# Reading a minibinder's interface with a Clostridium LXG protein

The starting design is a 65-residue minibinder whose two helices lie along a mostly helical surface of its target, an LXG domain-containing protein from Clostridium.

Target sequence: MLPMMSTMISGQLEEDKDQYKNLLKAQSKSYVLNDEIVEGVIKVFSKQLDSICLYENQISKWHDEETLSTTLETNLSKSQVQLQELSKVITNILDLFDKLKNGTIEKVMGKSDLELGMEFFKK

Starting design: SLREALIRAQFEFLRVLDEFDDRLFEAQELESVDEPMAVLNELKETYTRASRRYSRALKDLRDRS

Folding the sequences together gives this model.
Amino acid sequence: MLPMMSTMISGQLEEDKDQYKNLLKAQSKSYVLNDEIVEGVIKVFSKQLDSICLYENQISKWHDEETLSTTLETNLSKSQVQLQELSKVITNILDLFDKLKNGTIEKVMGKSDLELGMEFFKK
Amino acid sequence: SLREALIRAQFEFLRVLDEFDDRLFEAQELESVDEPMAVLNELKETYTRASRRYSRALKDLRDRS
């Protein structure tokens, strides 16, 4: 179970990185994104973020309740790092679209993709 | 419409995420299930398919509007 979870998290991470890129490009054509679409993006990625909390809790439980080999400990640490990266990507998406929902559209629409990305990574 | 296609893809993606969590939680409760590898691989493939369908619908809306 543990090695497959790392592969699964890696897959989600790669897909969500691509999705963030696509959403940034769609945001530059803001008139295309109506309220229903914006709310849908927030729902999808909020649900995924909640799921990541479940994955983190399960990994913590395995760490506390199991005697781990060196190989399993390495896989666990990799999965934890990947979950942190995945959470950051999802949070970037949610922050972008929360700003759109809250009516700061012209500030968001006027920013380049690079500036939005740099703003998130400054934290 | 292109918006309707994207909204449908969003609902399907949400359904896949719910199913994913349910199956993972169920597998945790069983703990001794010998085939969780096959289940997790199927879930990974289902997630990827739903994610790419969503991405395609988004790109179509962006590029053809």
């Amino acid at each position: 179970m543990l090695p497959m979870m790392s592969t699964m998290i890696s897959g989600q991470l790669e897909e969500d990185k691509d999705q963030y890129k696509n959403l940034l490009k769609a945001q530059s054509k803001s008139y295309v994104l109506n309220d229903e679409i914006v709310e849908g993006v927030i729902k999808v990625f909020s649900k995924q973020l909640d799921s990541i909390c479940l994955y983190e809790n399960q990994i913590s439980k395995w760490h506390d309740e199991e005697t781990l080999s060196t190989t399993l400990e390495t896989n666990l640490s990799k999965s934890q790092v990947q979950l942190q990266e995945l959470s950051k990507v999802i949070t970037n998406i949610l922050d972008l679209f929360d700003k759109l929902k809250n009516g700061t559209i012209e500030k968001v629409m006027g920013k380049s993709d690079l500036e939005l990305g740099m703003e998130f990574f400054k934290k | 419409s292109l918006r309707e296609a994207l909204i449908r893809a969003q609902f399907e993606f949400l359904r896949v995420l719910d199913e994913f969590d349910d199956r993972l939680f169920e597998a945790q409760e069983l703990e001794s299930v010998d085939e969780p590898m096959a289940v997790l691989n199927e879930l990974k493939e289902t997630y990827t398919r739903a994610s790419r369908r969503y991405s395609r619908a988004l790109k179509d809306l962006r590029d053809r509007s």

The binder's first helix runs from target Val32 to Gln58, while its second returns past the target's N-terminal methionines toward target Lys29. All structures and binding effects here are model predictions, and experiments might show something different.

Each candidate mutates the working design, meaning the best binder so far, and is compared with it. Residues belong to the binder unless marked as the target's.

## Contacts along both helices

What does Gln10Trp do to binding? Gln10 rests against target Gly40 and hydrogen-bonds to the backbone of target Val41. The mutation greatly impairs predicted binding, and no reliable pose emerges. An indole ring may be too bulky where the helices approach so closely.

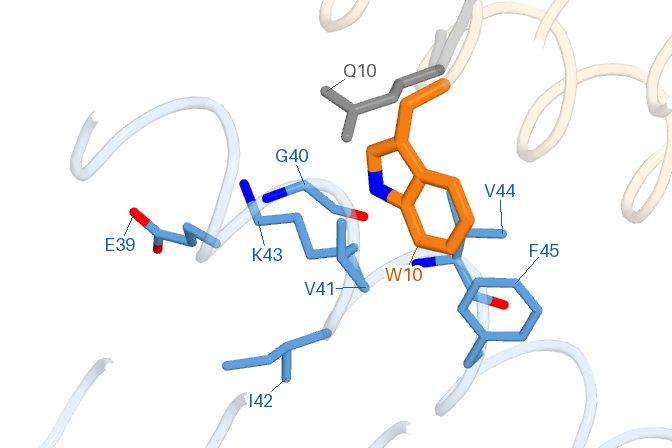
Gln10Trp overlaid on the earlier pose near target Gly40 and Val41, with the old side chain gray, the new one orange and target residues blue. These views use one predicted model apiece and draw its polar contacts as dashes; a bond that most other predictions lack is treated as absent in the text.

How is binding affected by Arg3Met, Asp21Gln and Tyr47Gly? Arg3 hydrogen-bonds to the backbone of target Val32, Asp21 pairs with target Lys47, and Tyr47 hydrogen-bonds to target Asp16 and Gln48. Very negatively, in the prediction, with the binder's placement uncertain. Glycine removes a ring and tends to destabilize helices, though any of the three could be responsible.

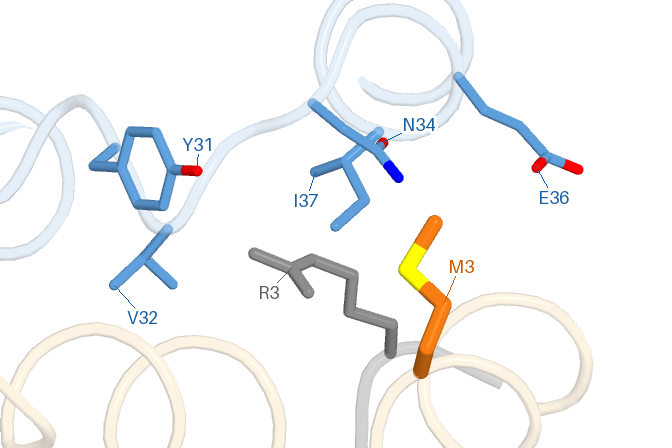
Arg3Met overlaid on the earlier pose beside target Val32 and Ile37.

Does a candidate with Arg3Phe, Leu17Glu and Phe20Ile bind more tightly or more loosely? Arg3 touches target Ile37, Leu17 target Val44, Lys47 and Gln48, and Phe20 target Met8 and Tyr55. Far more loosely, as modelled, and without a dependable pose. Burying a charge at position 17 is one plausible cost.

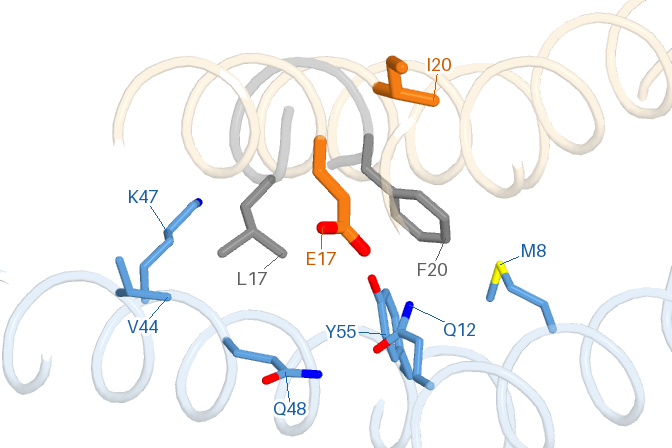
Phe20Ile and Leu17Glu overlaid on the earlier pose near target Met8, Val44 and Tyr55.

What's the verdict on Gln28Ser, Leu58Asn and Arg62Asp? Gln28 hydrogen-bonds to target Gln58, Leu58 nestles against target Asn22, Leu23 and Ala26, and Arg62 lies on target Lys25 and Ala26. Unfavorable: predicted binding is much weaker and the pose unresolved. Short polar side chains may suit that leucine and alanine poorly.

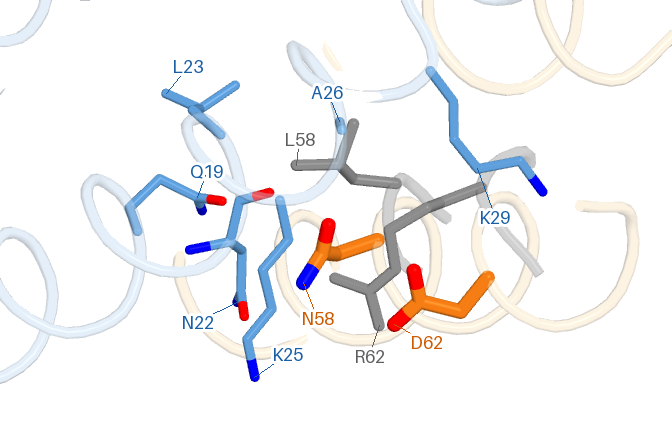
Leu58Asn and Arg62Asp overlaid on the earlier pose near target Leu23, Lys25 and Ala26.

Would Gln10Leu, Phe20Tyr and Leu61Trp hurt how the binder sticks? Gln10 meets target Gly40, Phe20 target Met8 and Tyr55, and Leu61 target Val32. Yes, they are predicted to hurt badly. With no trustworthy pose, crowding by the larger side chains and loss of the glutamine's hydrogen bond remain guesses.

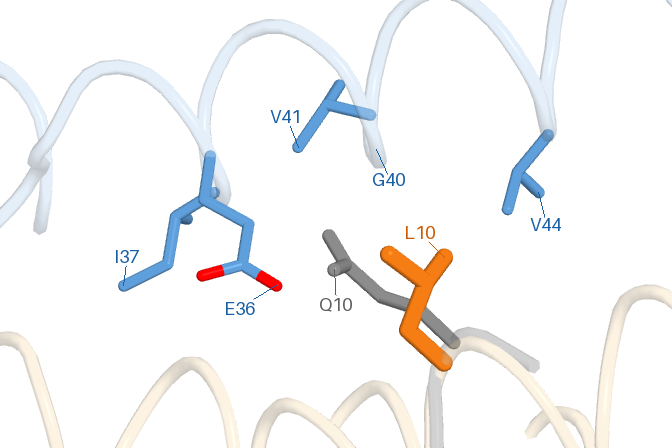
Gln10Leu overlaid on the earlier pose beside target Gly40 and Val41.

Do Leu40Arg and Leu61Lys help or hurt? Leu40 sits against target Met1 and Met4, and Leu61 against target Val32. They hurt computed binding severely, leaving the docking uncertain. Both put a charge where leucine meets nonpolar surface, a likely mismatch.

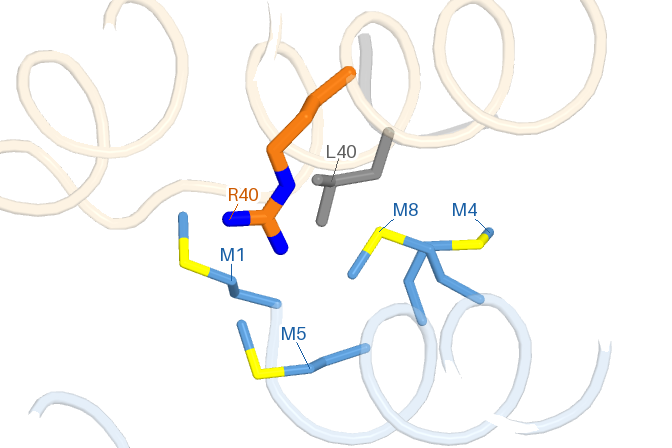
Leu40Arg overlaid on the earlier pose among target Met1, Met4, Met5 and Met8.

What do Gln28Leu, Arg52Lys and Ser55Leu do to binding? Gln28 and Ser55 hydrogen-bond to target Gln58 and Gln19 respectively, and Arg52 forms a salt bridge with target Glu15. They sharply impair predicted binding, and no convincing pose results. The leucines may fit their polar surroundings badly, but neither is tested alone.

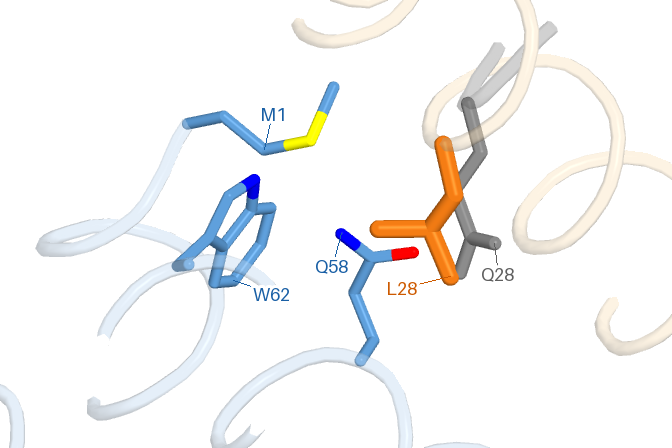
Gln28Leu overlaid on the earlier pose near target Gln58 and Trp62.

How is binding affected by Leu14Ile, Ala27Val and Leu61Asn? Leu14 fits among target Lys43, Val44 and Lys47, Ala27 grazes target Met1, and Leu61 covers target Val32. Very negatively, the model suggests, without settling on a placement. All three replacements favor helices less than the originals, which could contribute.

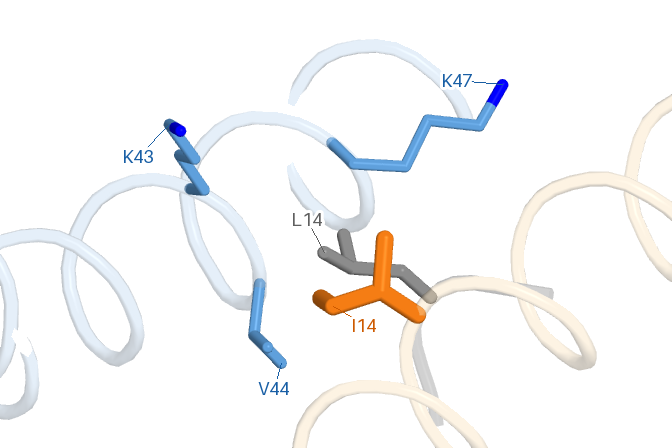
Leu14Ile overlaid on the earlier pose against target Lys43, Val44 and Lys47.

Is binding tighter or looser with Leu14Trp and Tyr47Thr? Leu14 contacts target Val44 and its neighboring lysines, while Tyr47 lies across target Gln12 and Glu15. Much looser, unfortunately, by prediction, and the pose is unreliable. Tryptophan may overfill one site, or threonine may underfill the other.

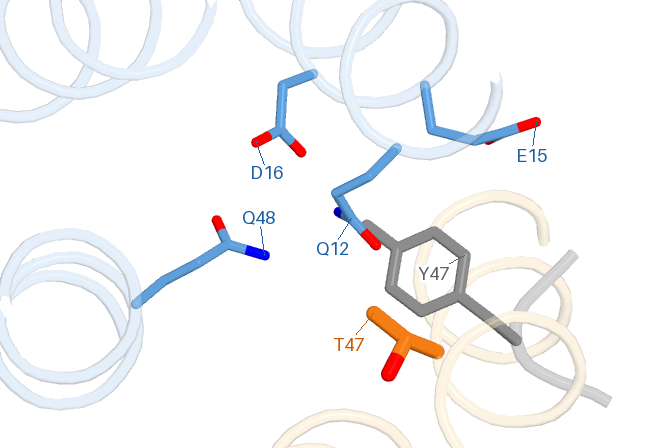
Tyr47Thr beside target Gln12, Glu15, Asp16 and Gln48.

What's the verdict on Arg3Lys, Gln10Arg and Leu17Phe? Arg3 and Gln10 hydrogen-bond to the target backbone at Val32 and Val41, and Leu17 leans on target Val44. Unfavorable: much weaker computed binding, with no clear arrangement. Extra bulk at positions 10 and 17 might hold the helices apart. The starting design remains the working design.

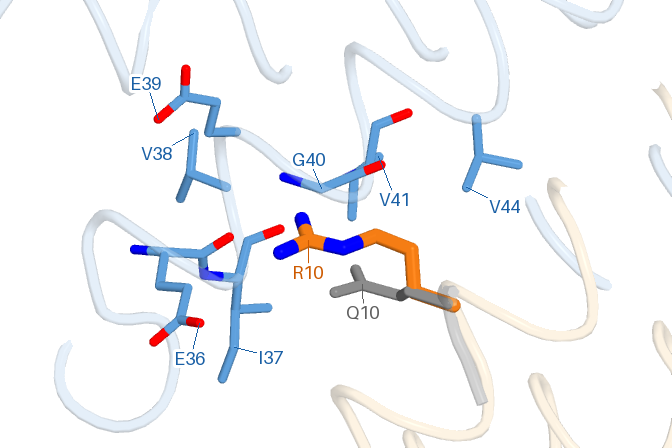
Gln10Arg overlaid on the earlier pose near target Gly40, Val41 and Val44.

## The binder's C-terminal end

Would Arg62Ile hurt how the binder sticks? Arg62 lies against target Lys25 and Ala26, and its backbone hydrogen-bonds to target Lys29. No, it is predicted to help greatly, and this candidate becomes the working design.

Ile62 keeps the backbone bond and settles against target Leu23. A hydrophobic side chain probably suits this spot better than a charged one, consistent with the earlier candidate containing Arg62Asp. Distant contacts change too: Phe13 gains target Gln48, and Gln28 adds hydrogen bonds with target Leu54 and Lys61, while Ile7 loses target Glu36.

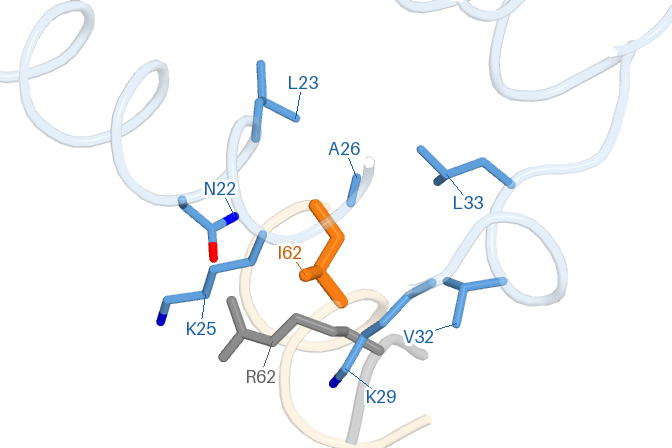
Arg62Ile among target Leu23, Lys25, Ala26 and Lys29.

Does Asp63Glu help or hurt? Asp63 forms a salt bridge with target Lys25. Neither, as modelled, so aspartate stays. Glu63 only brushes target Asn22, Lys25 and Lys29, but a new salt bridge between Lys59 and target Asp18 may compensate.

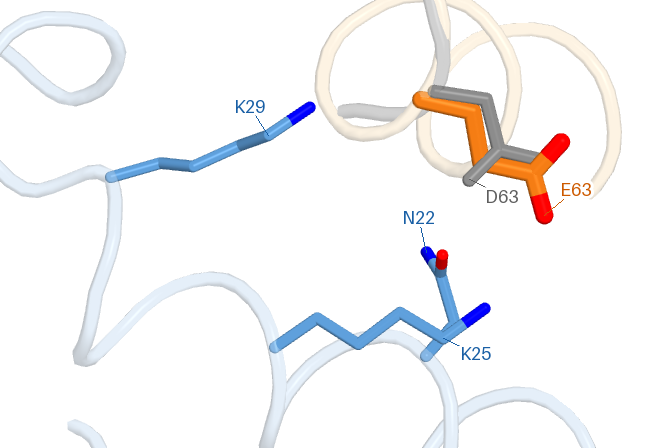
Asp63Glu near target Asn22, Lys25 and Lys29.

## The face of the second helix

What does Asn41Ala do to binding? In the working design, Asn41 touches target Met1. It leaves predicted binding essentially unchanged and is not kept. Ala41 touches target Met4 instead, suggesting that the amide adds little.

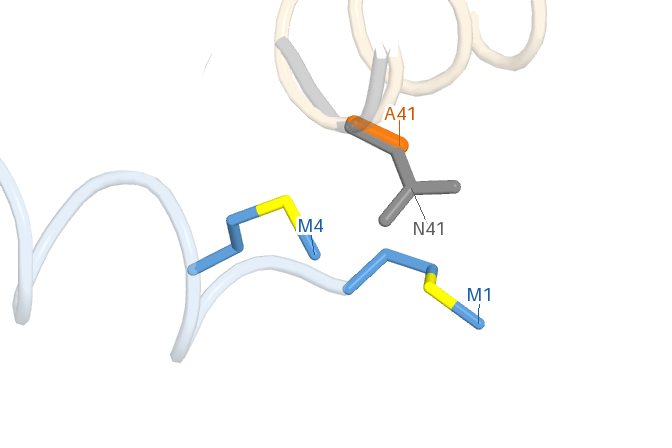
Asn41Ala beside target Met1 and Met4.

How is binding affected by Asn41Lys and Tyr54Leu? Asn41 meets target Met1, and Tyr54 now rests on target Val44 and Phe45. It isn't, really, in the prediction, so neither carries forward. Lys41 finds no lasting partner, while Leu54 retains target Phe45. The binder shifts, bringing Ile7 against target Glu36 and Ile37, which may offset the losses.

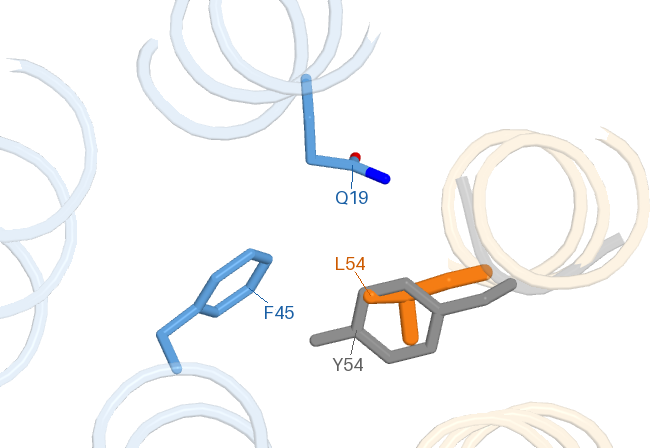
Tyr54Leu near target Gln19 and Phe45, with the old binder overlaid on the new pose.

Does Leu40Thr make binding tighter or looser? Leu40 now lies against target Met5. Neither; the candidate is expected to bind about as well, and leucine stays. Thr40 just skims target Met4, while Leu24 picks up target Met1. The flexible methionines may accommodate a smaller, uncharged neighbor.

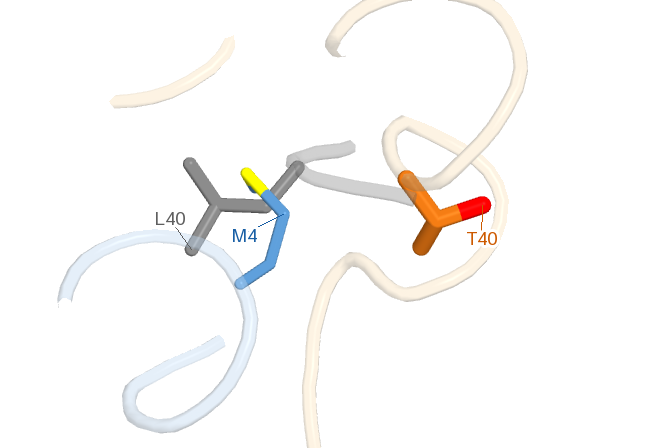
Leu40Thr beside target Met4, with the old binder overlaid on the new pose.

What's the verdict on Asn41Ser and Arg52Ser? Asn41 contacts target Met1, and Arg52 now hydrogen-bonds to target Glu15 through its backbone. Indifferent: no real computed change, and the working design stands. Ser41 meets target Met4 and Ser52 hydrogen-bonds to target Glu15, so small polar residues appear sufficient.

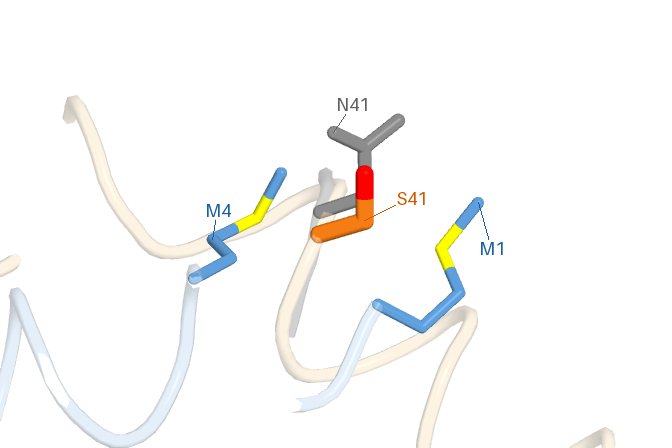
Asn41Ser beside target Met1 and Met4.

Would Ser55Ala and Asp63Asn hurt? Ser55 hydrogen-bonds to target Glu15 and, through its backbone, to target Gln19; Asp63 pairs with target Lys25. No, the model shows no real effect, and neither is adopted. Ala55 keeps the backbone bond and still touches target Glu15, while Asn63 hydrogen-bonds to target Asn22. A salt bridge from Lys59 to target Asp18 may again make up the difference.

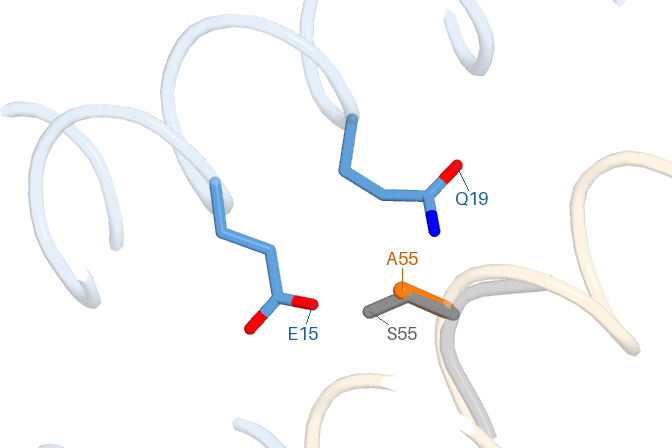
Ser55Ala beside target Glu15 and Gln19.

## Around target Leu54 and Trp62

Do Asp21Tyr, Met37Tyr and Lys59Thr help or hurt? Asp21 pairs with target Lys47, hydrogen-bonds to target Ser51 and touches target Leu54. Met37 contacts target Met1, Leu2 and Trp62, and Lys59 target Asn22. They help predicted binding, and all three join Ile62 in the working design.

Tyr21 lies on target Asp50 and Leu54, Tyr37 meets target Met1 and Met4, and Thr59 hydrogen-bonds to target Asn22. Broad aromatic contact may outweigh the lost salt bridge, though no single mutation can take the credit.

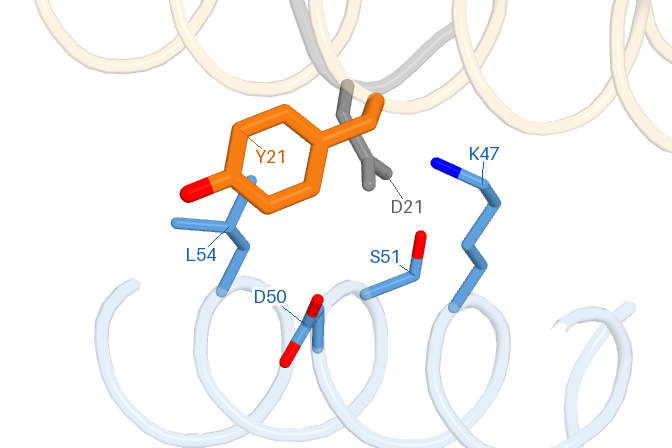
Asp21Tyr among target Lys47, Asp50, Ser51 and Leu54.

What do Phe25Lys and Pro36Tyr do to binding? Phe25 rests on target Leu54, while Pro36 has no consistent partner. They enhance predicted binding, and both are kept.

Lys25 still touches target Leu54, Tyr36 reaches target Met5, Gln58 and Trp62, and Val33 gains target Trp62 and Leu72. The tyrosine plausibly covers unused surface, and removing proline may steady the helix, but the two mutations are not tested separately.

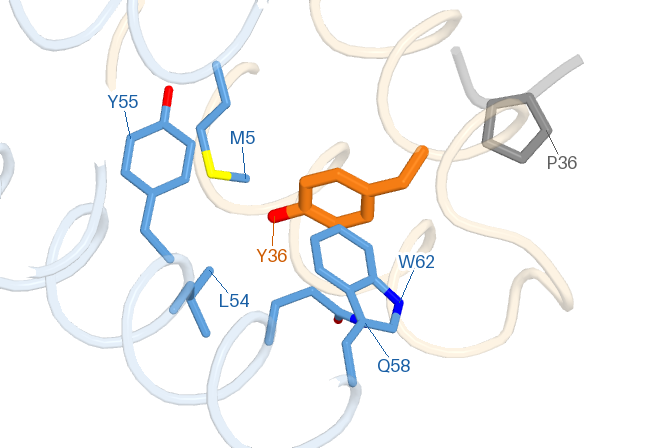
Pro36Tyr near target Met5, Gln58 and Trp62, with the old binder overlaid on the new pose.

## The whole interface

The best design carries Asp21Tyr, Phe25Lys, Pro36Tyr, Met37Tyr, Lys59Thr and Arg62Ile. It is predicted to bind far better than the start, with a confidently modelled interface.

Final design: SLREALIRAQFEFLRVLDEFYDRLKEAQELESVDEYYAVLNELKETYTRASRRYSRALTDLIDRS

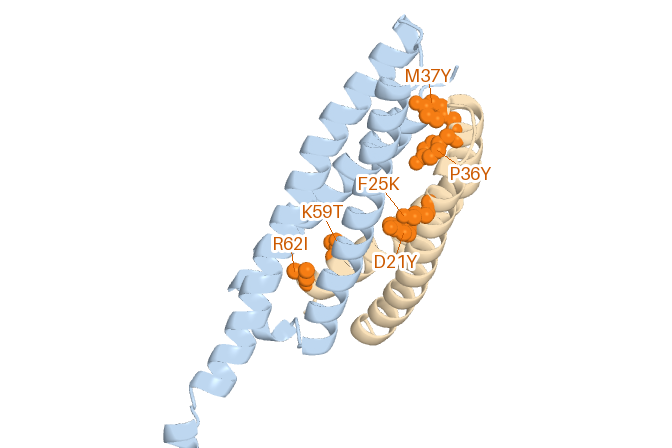
The final complex, with the target pale blue, the binder pale orange and side chains that differ from the start as orange spheres.

The predictions favor hydrophobic contact at both ends of the interface. The clearest case is isoleucine at position 62 against target Leu23, alongside Leu58 and Leu61. Toward the other end, they favor combinations with tyrosines at 21, 36 and 37, covering target Leu54, Trp62 and the N-terminal methionines.

In between, they favor keeping Gln10 against target Gly40 and avoiding tryptophan there. Leu14 and Leu17 around target Val44, the rings of Phe20 and Tyr47, and Arg3 also look worth preserving, although that evidence comes from combined mutations. With Ile62 present, positions 40, 41, 52, 54, 55 and 63 tolerate the replacements tried without predicted gain. The predictions generally disfavor candidates that crowd the first helix's contact face, remove the ring at 47, or put polar or charged residues in place of Leu17, Leu58 or Leu61.